Sequence changes in a minibinder designed against a putative pre-16S rRNA nuclease

The target was a putative pre-16S rRNA nuclease from Cyanobacteriota.

Target sequence: MERISVLALDVGTKRIGVAGCDGLGLFATGLTTIKRTSFVRDIEQLQHLVKERQATQLLVGLPYTTTGELSKQARQIQKFAQKVGAALQLPVEYIDERLTSVEAEERMIAQNLSPSRQKATVDRIAAAIILQQWLDERRRSLERAKADI

Starting binder sequence: DKEEIREKLRKFFREFFDIIEKKGENTTVKEVFKLAFKLFKKAGLLEFPELKEAFKFFRKNRRRNRKKSFRELLRIATIFFIVIDDYLQ

Backbone model:
């Protein structure tokens, strides 16, 4: 069975939530939240995670508008992610974070299960949700390809 | 022992999602909750107060969940798993 290792990033102005998956690509888990200081120090922390997890790909969430255009925030995230991918020598894939009626439920669930949660915890959970969505879609695509053979 | 609980939680969610995905969009909210409770109890997860409270929260919102699509229900269940797994770290 082919192993995968993806690091997912939820990039904010002050913090980066980081998530990884198991070697089978079944479940995402929150790994850490990086407090942003400088690009060099941010890359050092990400490099450590890449090495520890043997990551081969980055996944970055982008907040598109409802019309499918990149928001100003999303453009800033994309520029940062491109620099990160170059520095880490890893391909970067983007995933559409356009939230539906579920976003309010996500916050309510997180707050009710851990009412004293810090913003850092929320960030790494958001990264894990992004990664899990990607893993689920990857699995569905592989199942469709297998059924066609 | 936290890792042991996390392993039980992973097994629960894997089995739950496998069954629900095979049943597809014809699955009712009532059937989803019945299966979740049965598997949660089977995994011994009711012993742990934090997990018991998470399950109660999910059940409490049953009425609101009846109007949601199958994909929305799976997304909500996935979010519960991720939040609980993070809490147990």
């Amino acid at each position: 069975m082919e192993r995968i290792s993806v690091l997912a990033l939820d990039v904010g102005t002050k913090r980066i939530g980081v998530a990884g998956c198991d070697g089978l690509g079944l479940f995402a888990t929150g790994l850490t939240t990086i407090k942003r200081t400088s690009f060099v120090r941010d890359i050092e922390q990400l490099q450590h995670l890449v090495k520890e997890r043997q990551a081969t790909q980055l996944l970055v969430g982008l907040p598109y508008t409802t019309t499918g255009e990149l928001s100003k925030q999303a453009r800033q995230i994309q520029k940062f992610a491109q620099k990160v991918g170059a520095a880490l020598q890893l391909p970067v894939e983007y995933i559409d974070e356009r939230l539906t009626s579920v976003e309010a439920e996500e916050r309510m669930i997180a707050q009710n299960l851990s009412p004293s949660r810090q913003k850092a915890t929320v960030d790494r959970i958001a990264a894990a949700i992004i990664l899990q969505q990607w893993l689920d879609e990857r699995r569905r695509s592989l199942e469709r390809a297998k059924a066609d053979i | 022992d936290k890792e042991e609980i996390r392993e039980k939680l992973r097994k629960f969610f894997r089995e739950f999602f496998d069954i629900i995905e095979k049943k597809g969009e014809n699955t009712t909210v009532k059937e989803v909750f019945k299966l979740a409770f049965k598997l949660f109890k089977k995994a011994g997860l009711l012993e742990f107060p934090e997990l018991k409270e998470a399950f109660k929260f999910f059940r409490k919102n049953r009425r609101r969940n009846r109007k949601k699509s199958f994909r929305e229900l799976l997304r909500i269940a996935t979010i519960f798993f991720i939040v609980i797994d993070d809490y147990l770290q």

All structures, and the effect of every mutation on binding, were inferred from computational predictions rather than measured.

1. The first candidate carried R75L/I82M/V83Q, all in binder helix 4. Originally, R75 formed a salt bridge with target E106, I82 lay against target A128, I129 and Q132, and V83 against target A110, L113 and I125. The variant was dropped, as it was predicted to bind far worse than the starting design. It could not be placed reliably on the target. A polar glutamine in a hydrophobic patch and the removal of a charge pair were both plausible causes.

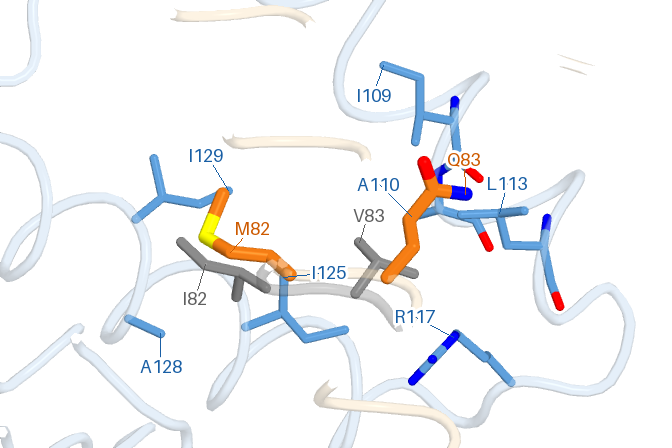
I82M and V83Q laid onto the earlier pose, with old side chains in gray, new ones in orange and target residues, including A110, L113, I125 and I129, in blue. Each close-up shows one of several predicted models, with close polar atoms joined by dashes; the text follows the consensus of the predictions, so the two can differ.

2. R64M/I82T replaced a helix 3 arginine that paired with target E105 and the isoleucine resting on target A128, I129 and Q132. The mutations were expected to leave the binder far less able to bind, and the starting design remained the running best. No dependable binding geometry emerged. Methionine cannot form the salt bridge, and threonine offers less nonpolar surface than isoleucine, so either could have contributed.

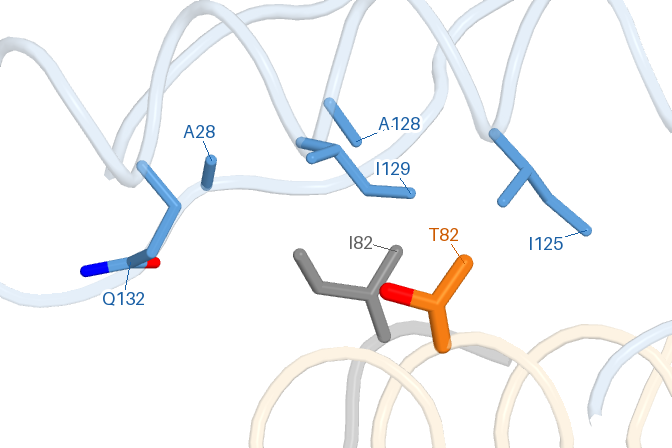
I82T superimposed on the earlier pose, beside target A28, I125, A128, I129 and Q132.

3. In R10T/D85S/D86W, the original R10 grazed target F27, D85 hydrogen-bonded to target T29, and D86 lay against target R124 and I125, forming a salt bridge with the arginine. The computed effect was a large fall in affinity, and the candidate was discarded. Its position on the target was uncertain. A bulky tryptophan may have fitted poorly in place of the aspartate, although its effect could not be separated from the others.

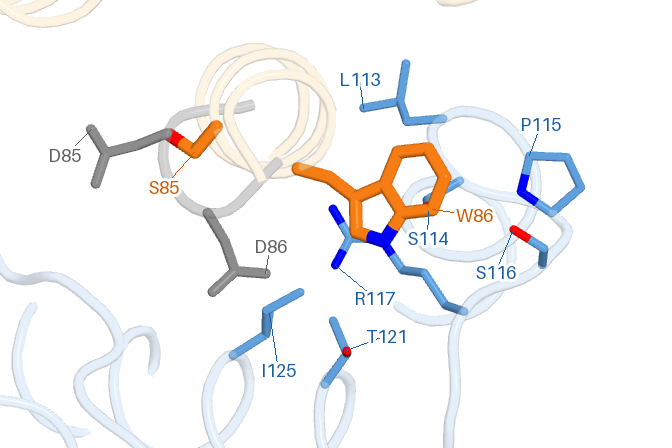
D86W and D85S laid onto the earlier pose, near target L113, P115, R117, T121 and I125.

4. G24E/E53K altered a loop residue and a helix 3 residue of the binder, neither in stable contact with the target. The binder bearing them was predicted to engage the target about as tightly as the running best, and they were not retained. The new side chains also made no lasting contact, which probably explained why the changes in charge mattered so little.

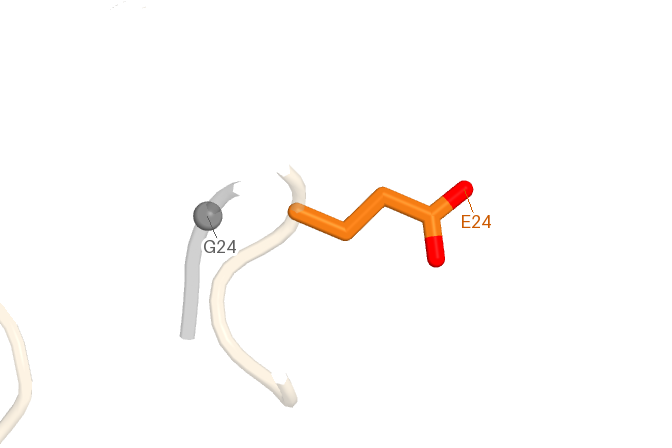
G24E, with no target residue near enough to be drawn.

5. R71K/T78R changed two helix 4 residues: R71 had no consistent partner, while T78 rested on target Q132. The change increased the binder's predicted affinity, and this candidate became the running best. R78 kept the Q132 contact and reached target D136 to form a salt bridge, despite approaching the like-charged target R139. Because K71 still had no partner, the new charge pair was the likelier source of the gain.

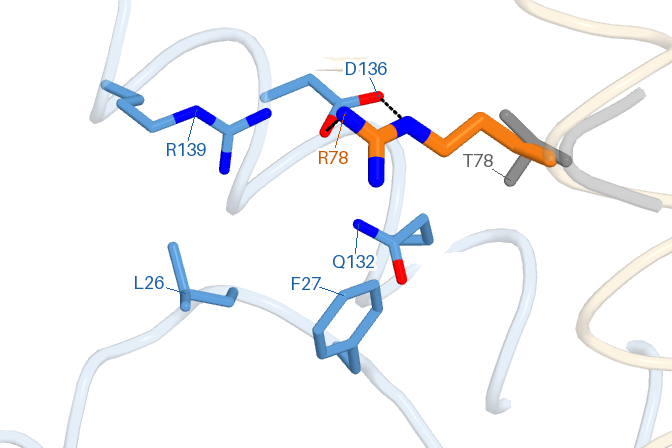
T78R with target L26, F27, Q132, D136 and R139.

6. F13Y/I79V modified a helix 1 phenylalanine that touched target F27 and a helix 4 isoleucine that touched target V102, E106 and I129. The prediction read as a gain in affinity, and both mutations were carried forward. Y13 retained F27, added target Q132 and hydrogen-bonded to target D136, while V79 sat against target E106, I109 and I129. The tyrosine hydroxyl plausibly supplied a polar anchor without sacrificing ring packing, and the smaller valine may have let helix 4 settle, since binder I82 now also reached target I125.

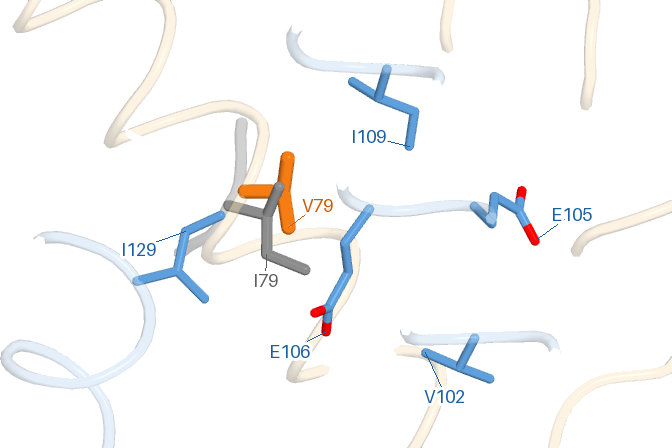
I79V among target V102, E105, E106, I109 and I129.

7. R78A/D85Q replaced the arginine that lay along target Q132 and Q133 and paired with D136, together with the aspartate bonded to target T29. The variant was rejected, with far worse predicted binding than the running best. A78 only brushed Q132, whereas Q85 preserved the hydrogen bond to T29. The loss therefore seemed to come mainly from removing the arginine's reach and charge.

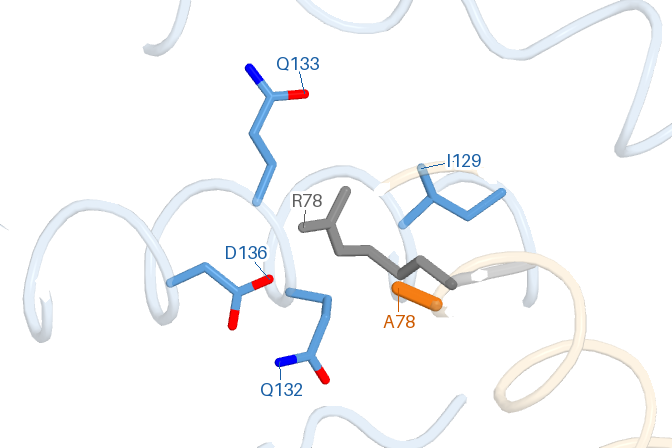
R78A with target I129, Q132, Q133 and D136.

8. R10V/I76H involved binder residues that rested on target F27 and E105, respectively. The pair was expected to leave the binder less able to bind, and it was not kept. V10 still touched F27, but H76 made no persistent contact, and binder V83 lost target L113. The more polar histidine may have been a poor substitute for isoleucine against the aliphatic stem of E105, though a cost from R10V could not be excluded.

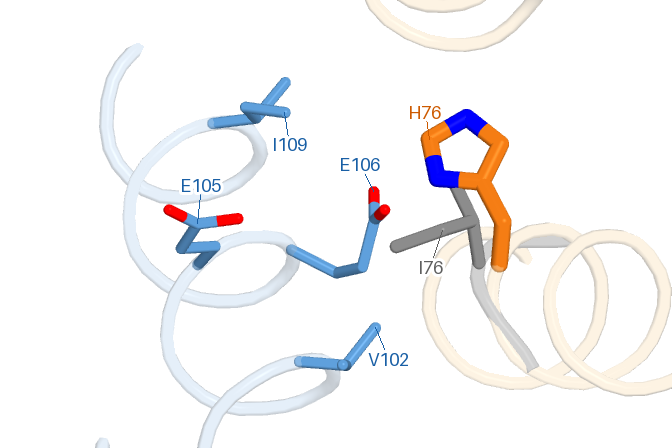
I76H with target V102, E105, E106 and I109.

9. The next candidate was F57V/D85Q/Y87A. Binder F57 had contacted target I109, N112 and L113, D85 had bonded to target T29, and Y87 had leaned on target P115. The computed effect was a rise in affinity, and all three mutations entered the running best. V57 met target M108, I109 and N112, Q85 hydrogen-bonded to the backbone of target A28, and A87 skimmed L113. Binder R10 also gained a hydrogen bond to T29. Trimming the aromatic side chains may have eased the fit against the target helix, but no mutation could be credited individually.

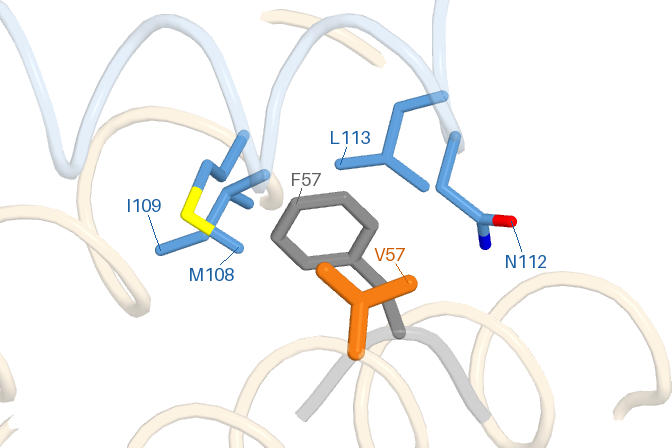
F57V facing target M108, I109, N112 and L113.

10. V57I/K68Y changed the valine seated on target M108, I109 and N112 and a loop lysine that lightly touched target E105. The binder bearing them was predicted to engage the target less tightly than the running best, and was set aside. Y68 hydrogen-bonded to E105, but I57 contacted target L113 instead of the valine's partners. As phenylalanine had also reached L113, a small side chain appeared to suit position 57 better, although the tyrosine might have shared responsibility.

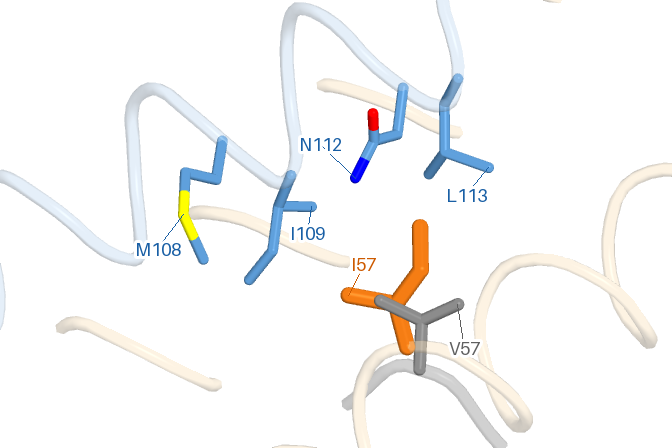
V57I facing target M108, I109, N112 and L113.

11. F17M/F40L replaced two binder phenylalanines, of which F17 grazed target D136 and F40, in helix 2, had no regular target contact. The change increased modelled affinity and was carried forward. Neither new residue gained a partner, so their own contacts did not explain the result. Elsewhere, binder R14 formed a salt bridge with D136 and binder F58 reached target I109, hinting at repacking within the helical bundle.

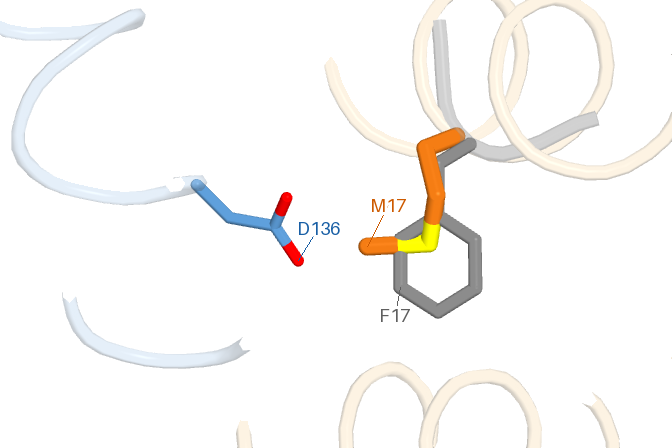
F17M near target D136.

12. In I82V/D86N, the isoleucine had nestled among target A28, I125, A128, I129 and Q132, and the aspartate had paired with target R124 while touching I125. The prediction pointed to a loss in affinity, so the running best stood. V82 no longer reached A28, and N86 kept I125 but gave up the salt bridge. A less completely filled pocket was a reasonable explanation, possibly compounded by the missing charge.

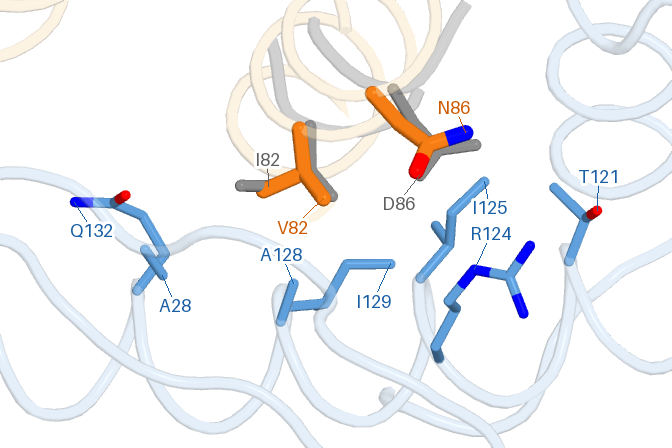
I82V and D86N with target A28, R124, I125, A128, I129 and Q132.

13. Y13W/A87F exchanged the tyrosine that contacted target Q132 and bonded to D136, and the alanine now resting on target L113. The variant was dropped because it was predicted to bind far worse. W13 touched only target F27, F87 reached target P115, and binder V57 and F58 both lost target I109. Removal of the hydroxyl anchor and renewed bulk at position 87 could each have contributed.

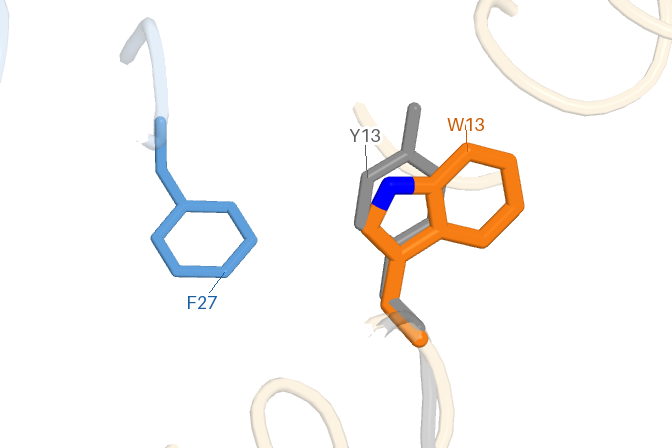
Y13W beside target F27, with the earlier binder laid onto the new pose.

14. R10T/R14Y replaced two helix 1 arginines. R10 had rested on target F27, while R14 had paired with target D136 and lain against the like-charged target R139. The mutations were expected to leave the binder far less able to bind, and were discarded. T10 scarcely reached F27, while Y14 contacted target L26 and R139 and hydrogen-bonded to the L26 backbone and target Q132. The binder shifted, losing contacts between helix 4 and target L99 and S101, so the new bonds may have come at the expense of the overall fit.

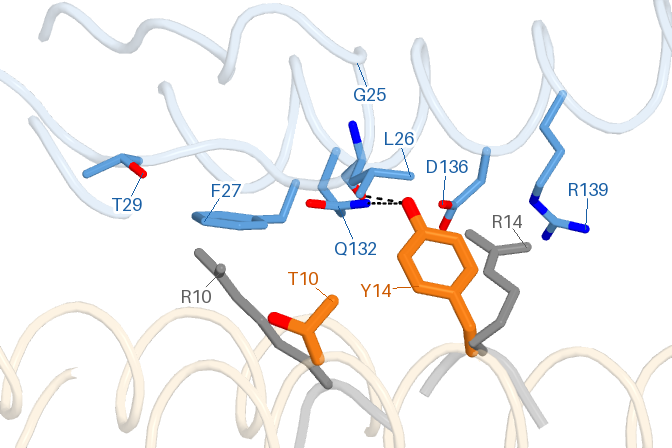
R14Y and R10T with target L26, F27, T29, Q132, D136 and R139.

15. I82W/D86M again altered the isoleucine enclosed by target A28, I125, A128, I129 and Q132 and the aspartate paired with target R124. The computed effect was a steep drop in affinity, and the running best was unchanged. W82 reached target T29 but lost I125 and I129, M86 touched only I125, and the binder moved on the target. Tryptophan was probably too large for this pocket.

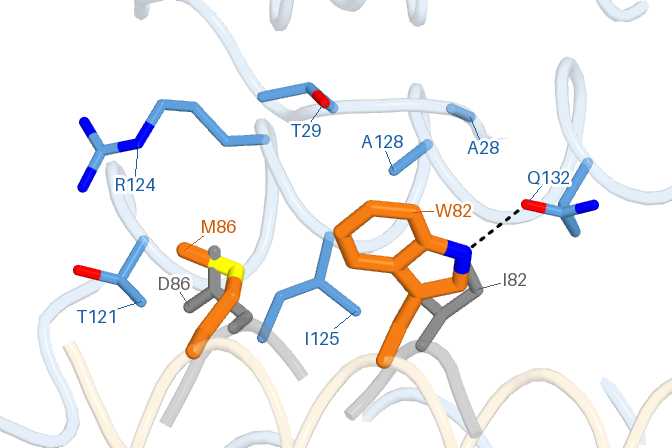
I82W and D86M with target A28, T29, R124, I125, A128 and Q132.

16. R78W/V83I changed the arginine that contacted target Q132, Q133 and D136 and the valine lying against target A110 and I125. The binder bearing them was predicted to engage the target far less tightly than the running best, and was rejected. No trustworthy arrangement of the complex was obtained. Like alanine, tryptophan at position 78 could not form the salt bridge to D136, and the larger residue at 83 may have added crowding.

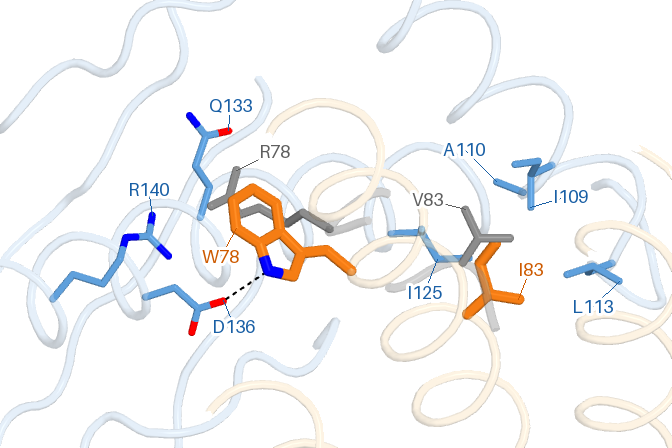
V83I and R78W with target I109, A110, L113, I125, Q133 and D136.

17. R14L/E50I replaced the arginine that paired with target D136 beside target R139, and a helix 3 glutamate that brushed target L113. The change increased the binder's predicted affinity, giving a new running best. L14 settled on target F27, I50 remained marginal, and binder E53 gained L113 while V57 gained target M108 and N112. The salt bridge at position 14 was evidently dispensable. Leucine may have helped by exchanging repulsion from R139 for compact hydrophobic contact.

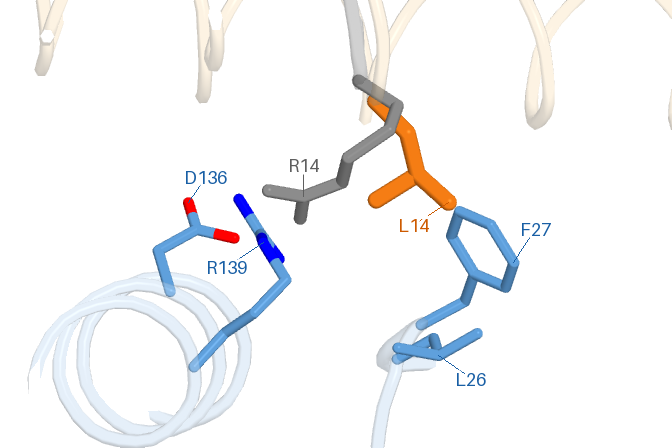
R14L with target L26, F27, D136 and R139.

18. In E21L/I50L/D86N, binder E21 had formed a salt bridge with target R140, I50 had grazed target L113, and D86 had paired with target R124 and touched I125. The prediction suggested no real difference in affinity, and the mutations were not adopted. L21 lay against target D136 and R140, L50 against L113, and N86 against I125. Either the added packing offset the lost salt bridges, or those bridges contributed little.

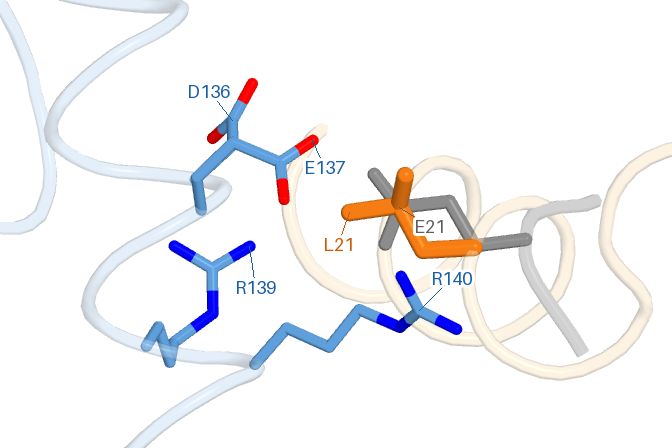
E21L with target D136, E137, R139 and R140.

The best design overall was candidate 17, which carried F13Y/R14L/F17M/F40L/E50I/F57V/R71K/T78R/I79V/D85Q/Y87A. It was predicted to bind far better than the starting design, and its interface was modelled with confidence.

Final binder sequence: DKEEIREKLRKFYLEFMDIIEKKGENTTVKEVFKLAFKLLKKAGLLEFPILKEAFKVFRKNRRRNRKKSFKELLRIARVFFIVIQDALQ

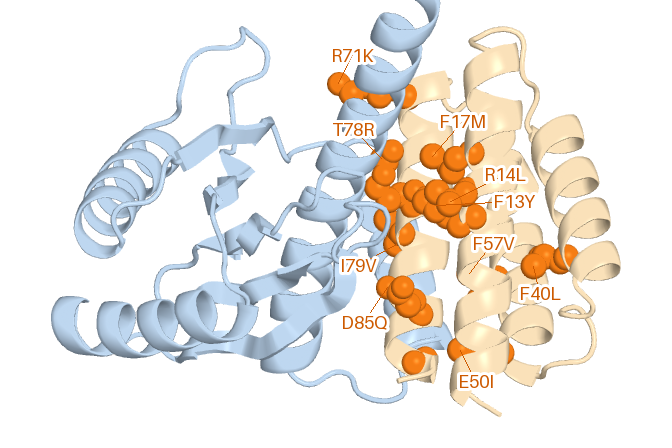
The final complex, with the target in pale blue, the binder in pale orange and side chains that differ from the start as orange spheres.

The predictions favored a binder whose helix 4 laid hydrophobic side chains across the target surface formed by I109, A110, L113, I125, A128 and I129. Binder V79, F80, I82 and V83 carried this contact, with I76 and a small V57 extending it along the target helix. On the other flank, binder R10, L14 and F81 covered target F27. Around these patches, the favored residues complemented the target's polar groups: R78 and the hydroxyl of Y13 met target D136, R64 and K68 met target E105, R75 met target E106, and Q85 bonded to the backbone of target A28. Binder D86 and E21 paired with target R124 and R140, but appeared replaceable when packing was added.

The predictions disfavored candidates that removed the arginine at binder position 78 or 10, replaced I82 with anything smaller, bulkier or more flexible, or put polar residues at 76 or 83. They also disfavored those that enlarged V57 or V83, introduced tryptophan at 13 or 86, or placed an aromatic ring at 14 or 87. Because mutations were always made in combination, these preferences remained inferences. Taken together, they favored closely fitting hydrophobic residues at the center of the interface, with an arginine and a tyrosine directed at target D136 along its edge.